# A nanobody against a HigA antidote protein

The target, a HigA-family addiction module antidote protein from Desulfobulbales: MGAMHNPPHPGEIIKEDVLEAEGISVTEASRQLGVSRVTLSRLLNGKSGISVDMALRLSQWLGTTPELWLRMQDSCDLWQAGKTKRPKVKPLQSRETTSSPS

The starting nanobody: EVQLVESGGGLVQAGGSLRLFCAASGFTSSKGLMAWLRQAPGKRREWVALISSRGRAYYADSVKDRFTISRDNAKNTVSLQMNSLKPEDTAIYFCARVRAGRGELWGQGTQVTVSS

Co-folded model of the target and the binder:
Amino acid sequence: MGAMHNPPHPGEIIKEDVLEAEGISVTEASRQLGVSRVTLSRLLNGKSGISVDMALRLSQWLGTTPELWLRMQDSCDLWQAGKTKRPKVKPLQSRETTSSPS
Amino acid sequence: EVQLVESGGGLVQAGGSLRLFCAASGFTSSKGLMAWLRQAPGKRREWVALISSRGRAYYADSVKDRFTISRDNAKNTVSLQMNSLKPEDTAIYFCARVRAGRGELWGQGTQVTVSS
Repeated sequence: MGAMHNPPHPGEIIKEDVLEAEGISVTEASRQLGVSRVTLSRLLNGKSGISVDMALRLSQWLGTTPELWLRMQDSCDLWQAGKTKRPKVKPLQSRETTSSPS
Repeated sequence: EVQLVESGGGLVQAGGSLRLFCAASGFTSSKGLMAWLRQAPGKRREWVALISSRGRAYYADSVKDRFTISRDNAKNTVSLQMNSLKPEDTAIYFCARVRAGRGELWGQGTQVTVSS
């Protein structure tokens, strides 16, 4: 996955490209996925991310791999997190052998 | 009637490029989640690339930075530009509409063979 400007939340993809595109209600989608409507609604509205359990359910439901959904979540999280400054972290330093004079 | 027809496959040497095309009929491909998959001999079918209705693309790790999925809404087609091809990319490539509660809709596929 290359760098992506403002990558979509996985919930947005499911809402727009699956539910709206297929004309499936949140109620019916939650029934088919075997999750509560509240759980699905939070995902669709970006109030929660994709869990491993949800990724597995989505992969069965849509014929994808679960890694697809998890990578989307990671891309979204990384982009959002990149908007916040962080303390600088130095690379791990190699241990040096020092010759001690005595 | 809903159909997907793949084309553009062929024989190419390692390091070469090919462009695959998927022509959709009976539905508007820009309104849904479209994908390319592939199946090599003796292996399971694997997902390769995905394009959302908003035009955002996602790739399998094995092909990212080498393959590009795109959509031409005027022609109702989805394409896959494949650069820096490797023998391990040899497979039948399928275009699919990703659909809820149903199996993916597949075309007949197009053969890509990459010689070393």

The site is mostly helical. It includes the target's acidic E16, D17 and E22, its basic R71, and a nonpolar surface formed by M4, P8, I13, W61, L62, L68 and M72. Both chains are numbered sequentially, without an antibody numbering scheme.

Every structure and binding outcome here is computed rather than measured. Mutations are always in the nanobody, and each mutant is made from the incumbent, the best design so far.

## CDR1 and the neighboring loops

Problem: For predicted binding, is the L33P, A57T, R102L mutant an upgrade or a downgrade?

Solution: A large downgrade. In CDR1, L33 rests against the target's I13 and D17, whereas A57 (CDR2) and R102 (CDR3) make little or no contact. The mutant cannot be placed reliably. Proline may distort the backbone, though its effect is not isolated.

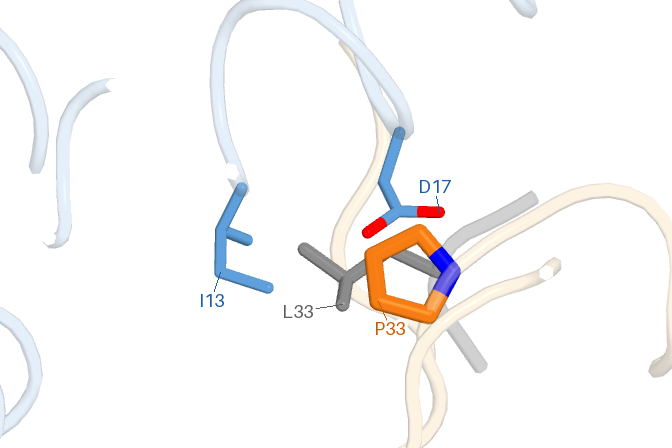
L33P beside target I13 and D17, with the old side chain gray, the new one orange and target residues blue. Dashes in these pictures mark polar contacts in a single prediction; the discussion ignores those that don't recur across predictions.

Problem: How does the G32N, V98H mutant compare with the incumbent in predicted affinity?

Solution: It falls short. G32 in CDR1 grazes the target's D17 and A21, and V98 in CDR3 lies against its L62. No dependable pose emerges. Asparagine may crowd the former spot, or polar histidine may suit the latter poorly.

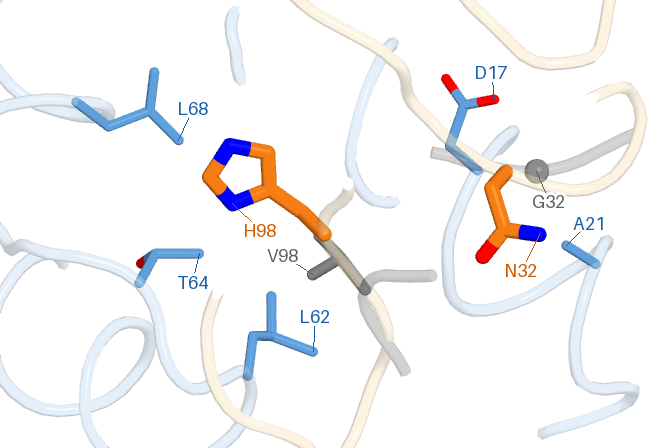
G32N and V98H near target D17, A21 and L62.

## CDR2 and the target's nonpolar surface

Problem: Are S52T and Y58D expected to increase affinity?

Solution: No; little change is expected, and the incumbent stays. The pose shifts, with threonine's extra methyl meeting the target's I13. Position 58 trades packing on target M4, P8 and M72 for contact with L68 and a salt bridge to R71, which the nanobody's D61 gives up. Gains and losses appear to cancel.

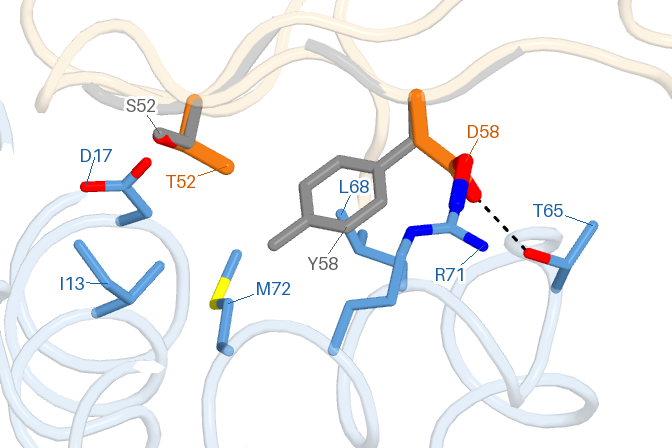
Y58D and S52T near target I13, L68 and R71, with the old binder laid onto the new pose.

Problem: Do Y58K and G101P strengthen predicted binding?

Solution: No, it weakens, and the pose becomes uncertain. Lysine replaces the ring lying on the target's M4, P8 and M72 and could repel its R71. Proline restricts CDR3 where glycine brushes target W61. Either could be responsible.

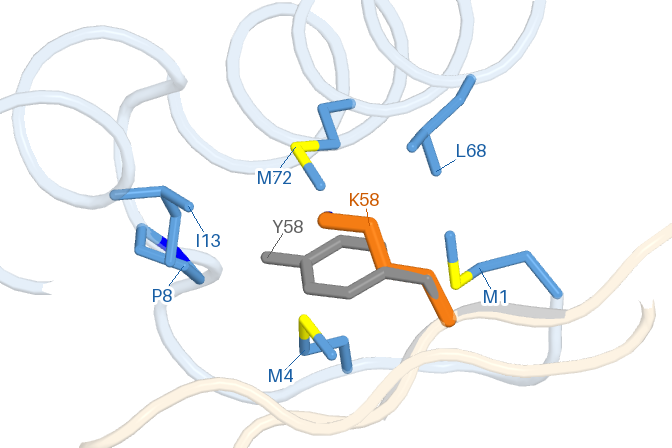
Y58K near target M4, P8 and M72, with the mutant laid onto the earlier design's pose.

Problem: Is the Y58F, R97F mutant a predicted upgrade or downgrade?

Solution: A downgrade, with no trustworthy pose. Position 58 keeps its ring and loses only a hydroxyl, while phenylalanine at 97 in CDR3 cannot replace arginine's salt bridge to the target's E22. The second change is chemically larger, but neither is tested alone.

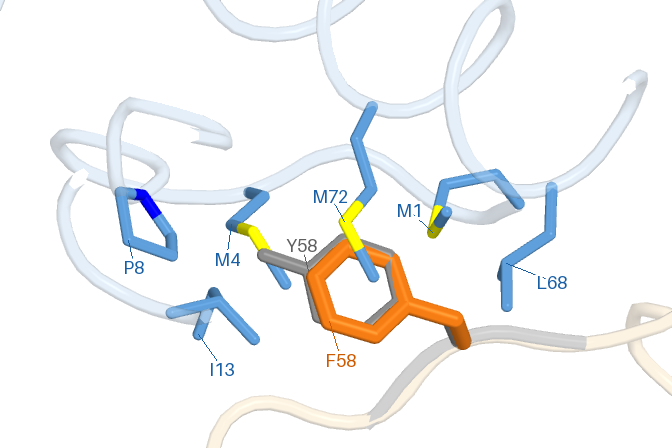
Y58F near target M4, P8 and M72, with the mutant laid onto the earlier design's pose.

Problem: How does the predicted affinity of the S52H, V98N mutant compare with the incumbent's?

Solution: It falls far short, and its placement is unresolved. Histidine may be too bulky where S52 skims the target's I13 and D17. Asparagine puts a polar amide where valine covers target L62.

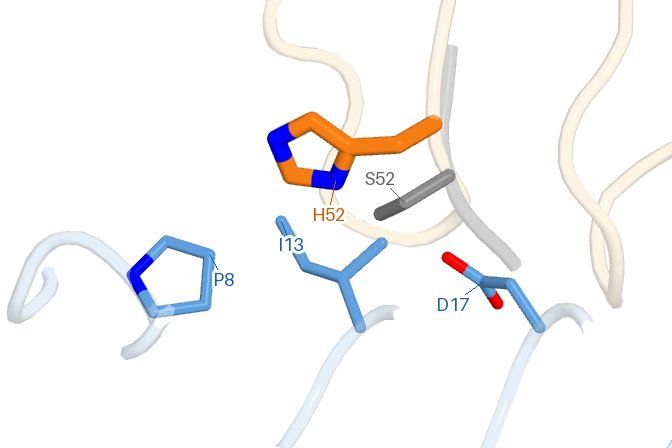
S52H near target P8, I13 and D17.

Problem: Should R54I with G101A be expected to raise affinity?

Solution: No; a decrease is expected. Isoleucine cannot reproduce R54's salt bridge to the target's E16, and alanine adds a methyl in CDR3 near target W61. The lost charge pair is a plausible cause, but there is no reliable pose to check.

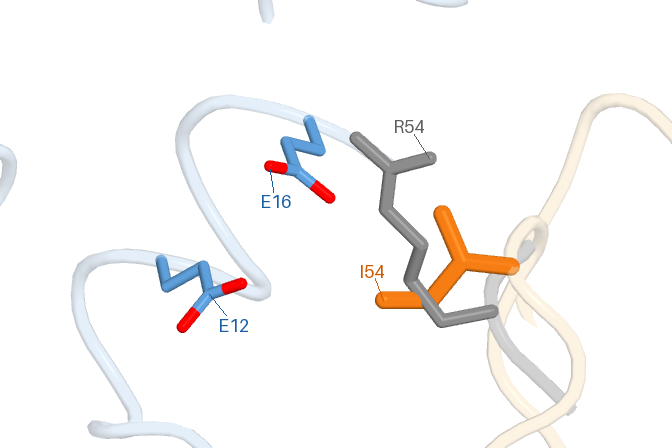
R54I near target E12 and E16.

Problem: Do R56Y and Y58W strengthen binding in the model?

Solution: Yes, greatly, and this mutant becomes the incumbent. Y56 covers the target's M4 as well as the P8 that arginine touches. W58 keeps target M4, P8 and M72 and also reaches I13. The broad rings probably bury more nonpolar surface, outweighing the loss of the bridge from R97 to target E22.

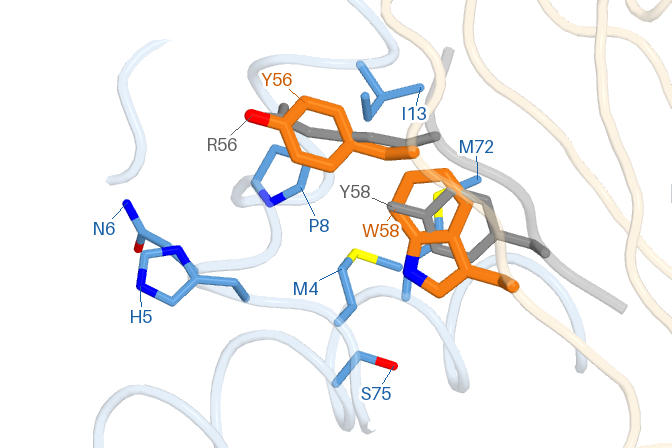
R56Y and Y58W near target M4, P8, I13 and M72.

Problem: Is the Y56S, W58E, V98I mutant modelled as an upgrade or a downgrade?

Solution: A downgrade. S56 still touches the target's M4 and P8, but with a much smaller side chain. E58 keeps target M72 and hydrogen-bonds to S75, yet loses M4, P8 and I13. In CDR3, I98 matches valine's contacts with target L62 and T64, so the missing rings are the likelier cause.

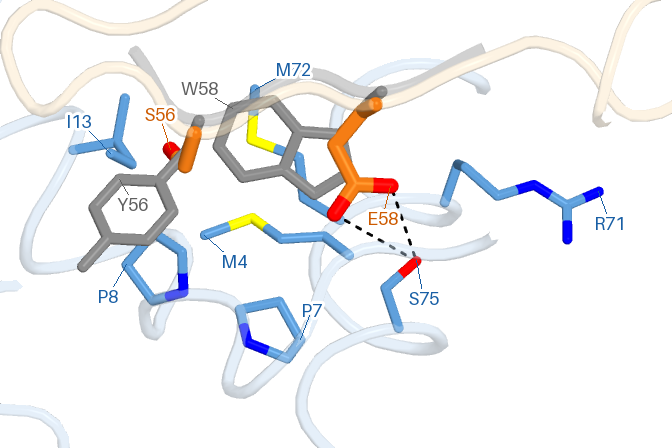
Y56S and W58E near target M4, P8, M72 and S75.

## Around the target's D17 and E22

Problem: How does the L33N, L50F mutant compare with the incumbent in computed affinity?

Solution: It falls far short. N33 gains a hydrogen bond to the backbone of the target's D17 but leaves I13, and the nanobody's S53 loses its backbone hydrogen bond to D17. In CDR2, F50 contacts target L68 and M72 just as leucine does. The new polar bond seems poor compensation, although the larger ring may also fit badly.

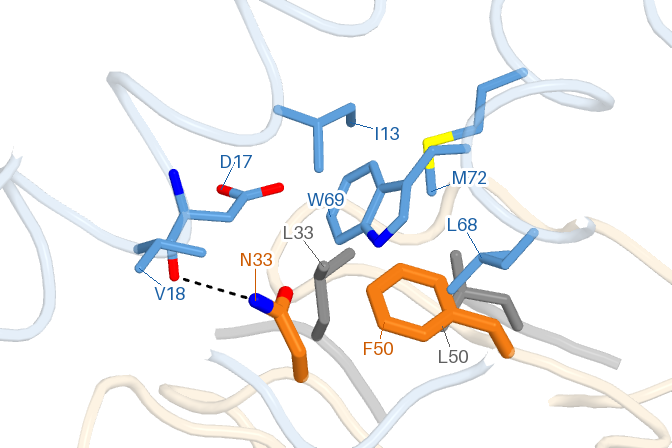
L33N and L50F near target I13, D17, L68 and M72.

Problem: Are G101S and E104N expected to increase affinity?

Solution: Yes, an increase is expected, and both CDR3 mutations are carried forward. Where glycine only brushes the target's W61, S101 hydrogen-bonds to target E22 through both backbone and side chain. N104 bonds to the backbone of target L62, whereas glutamate has no lasting partner. Both residues offer hydrogen-bond donors, and either may help.

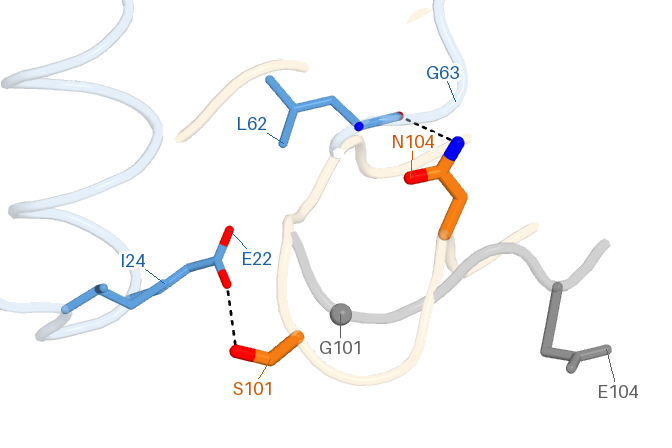
G101S and E104N near target E22 and L62.

Problem: Do G32K, L33V and Y56F strengthen predicted binding?

Solution: No, it becomes much weaker. K32 bonds to the backbone of the target's A21, F56 spreads from P8 onto M4 and P7, and R97 regains its bridge to target E22. However, the shorter V33 loses target I13, and the nanobody's A100 and S101 lose their hydrogen bonds to E22. These losses apparently dominate.

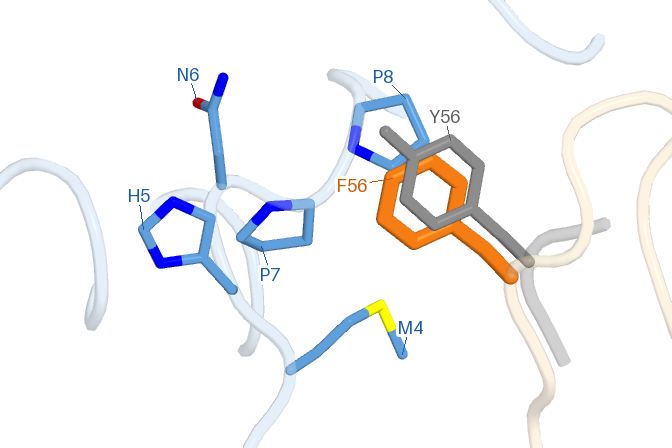
Y56F near target M4, P7 and P8.

## CDR2, position 33 and the helix bearing R71

Problem: For predicted binding, is the S52T, G55R, W58D mutant an upgrade or a downgrade?

Solution: An upgrade, and the new incumbent. The pose shifts: T52 packs against the target's I13, and R55 just reaches M4. D58 leaves tryptophan's partners, target P8, I13 and M72, to lie on L68 and take over the R71 salt bridge from the nanobody's D61. L33 moves from target I13 to W69, R54 gains P8 and I13, and framework W47 leaves L68.

T52 and D58 together make little difference in the starting design, so context seems to matter. One possibility is that Y56, now lying on target M4, P8 and M72, covers the surface that position 58 vacates.

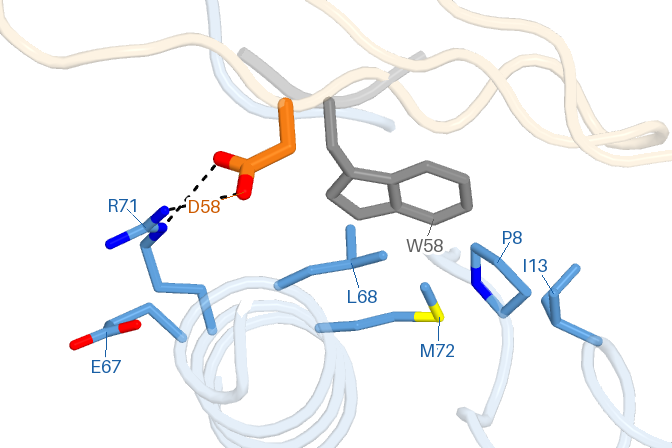
W58D near target P8, I13, L68, R71 and M72.

Problem: How does the Y56M, R97K mutant compare with the incumbent in predicted affinity?

Solution: It falls short. M56 keeps the target's M4, P8 and M72 and adds I13, but cannot make tyrosine's hydrogen bond to the M72 backbone. K97 loses arginine's faint contact with target A21. W47 and D58 pick up target T65, while L33 leaves W69. Tyrosine's combination of ring and hydroxyl may be what is missing.

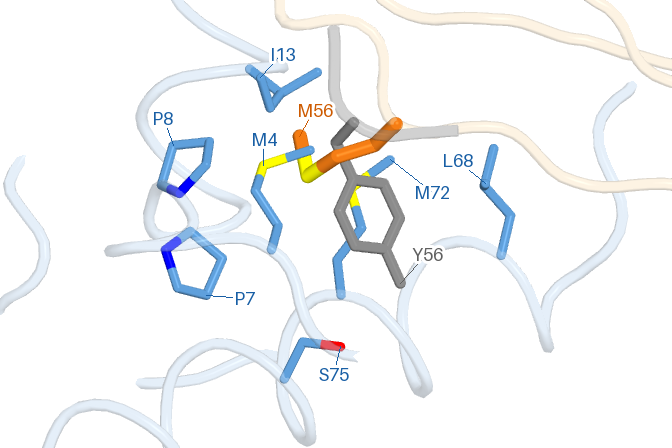
Y56M near target M4, P8, I13 and M72.

Problem: Are L33Y and T52Y expected to increase affinity?

Solution: No; a large decrease is expected, and no credible pose is found. L33 sits against the target's D17 and W69, and T52 against its I13. Tyrosines probably overfill this closely packed region.

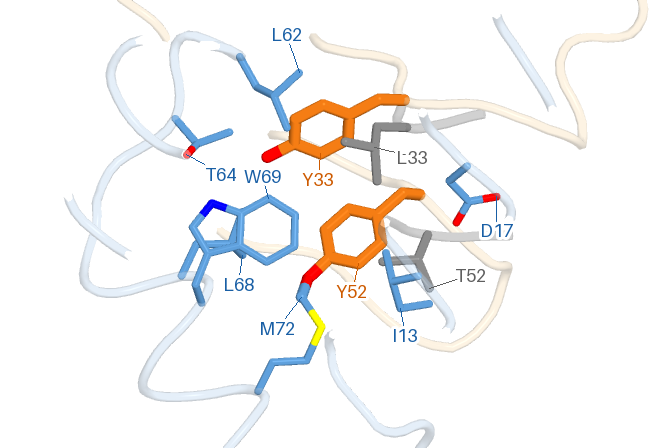
L33Y and T52Y near target I13, D17 and W69.

Problem: Do L33R and R99S strengthen modelled binding?

Solution: No, it gets much weaker. R33 forms a salt bridge to the target's E22 but leaves W69, and S99 in CDR3 swaps packing on E22 for a hydrogen bond. The pose shifts, giving S53 and Y56 new partners but pulling L50 off target L68, V98 off L62, and Y56 away from its bond to M72. The added polar contacts seem not to repay the lost packing.

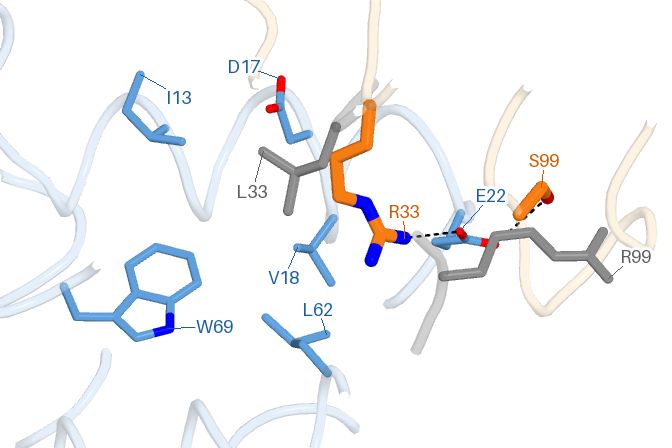
L33R and R99S near target D17, E22 and W69.

Problem: Is the Y56H, D58R, R97K mutant a predicted upgrade or downgrade?

Solution: A large downgrade. H56 retains only the target's P8. R58 turns to target M72 and S75, and the R71 bridge reverts to the nanobody's D61. K97 has no stable contact, L33 loses target W69, and R54 loses P8 and I13. The smaller ring and the charge reversal probably undo the incumbent's fit.

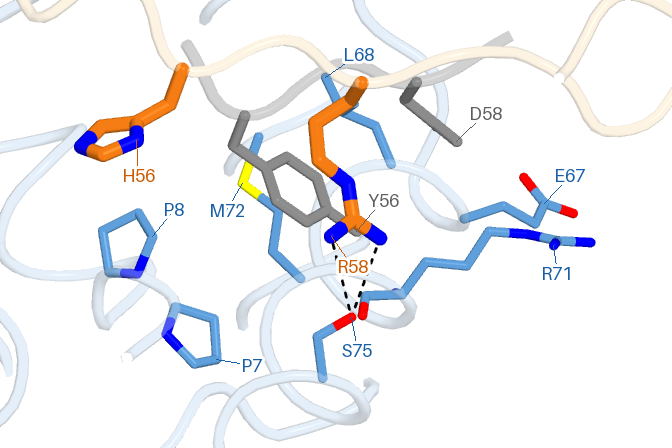
Y56H and D58R near target P8, R71, M72 and S75.

Problem: How does the Y56W, D58S, A100Y mutant compare with the incumbent in predicted affinity?

Solution: It falls far short. W56 gains the target's L68 and R71 but loses M4 and the hydrogen bond to M72. Neutral S58 forfeits the R71 salt bridge, although the nanobody's Y59 and D61 engage that arginine. In CDR3, Y100 keeps target W61 but lacks alanine's backbone bond to E22. Any of these losses could contribute.

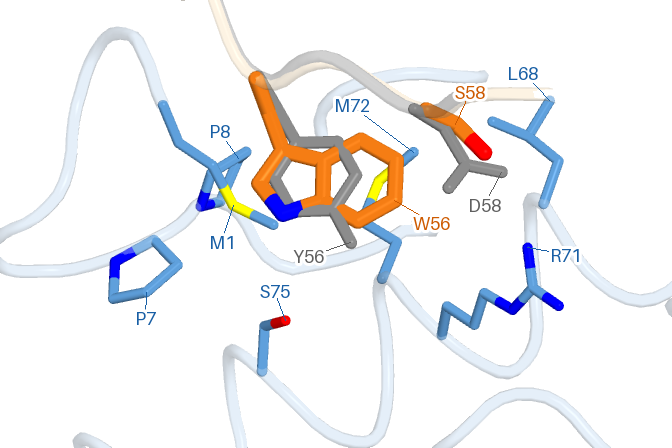
Y56W and D58S near target P8, L68, R71 and M72.

## What the target asks of a binder

The best design carries S52T, G55R, R56Y, Y58D, G101S and E104N. It has a confidently modelled interface and is predicted to bind far better than the starting nanobody.

Its sequence: EVQLVESGGGLVQAGGSLRLFCAASGFTSSKGLMAWLRQAPGKRREWVALITSRRYADYADSVKDRFTISRDNAKNTVSLQMNSLKPEDTAIYFCARVRASRGNLWGQGTQVTVSS

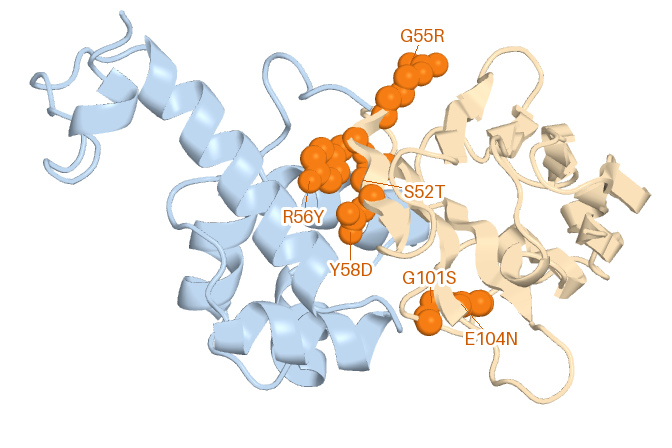
The final complex, with the target pale blue, the binder pale orange and side chains that differ from the start as orange spheres.

In CDR2, the predictions favor tyrosine at 56, covering the target's M4, P8 and M72 and bonding to the M72 backbone. Position 58 can use tryptophan for packing or, in the shifted pose, aspartate to pair with target R71. Compact T52 suits target I13, S53 hydrogen-bonds to D17, and positively charged R54 pairs with E12 and E16.

Elsewhere, they favor aliphatic side chains: L33 against target D17 and W69, L50 against L68, and V98 against L62. Framework W47 meets target G63 and T64, while R99, A100 and S101 hold E22 through packing and hydrogen bonds. R55 and N104 show no firm contact in the final model.

Because mutations always come in groups, individual effects remain inferences. The predictions most consistently disfavor replacing L33, since every mutant that does so fares far worse. They also argue against rings at 52, positive charge at 58, polar residues at 98, and giving up nonpolar packing for an extra polar bond.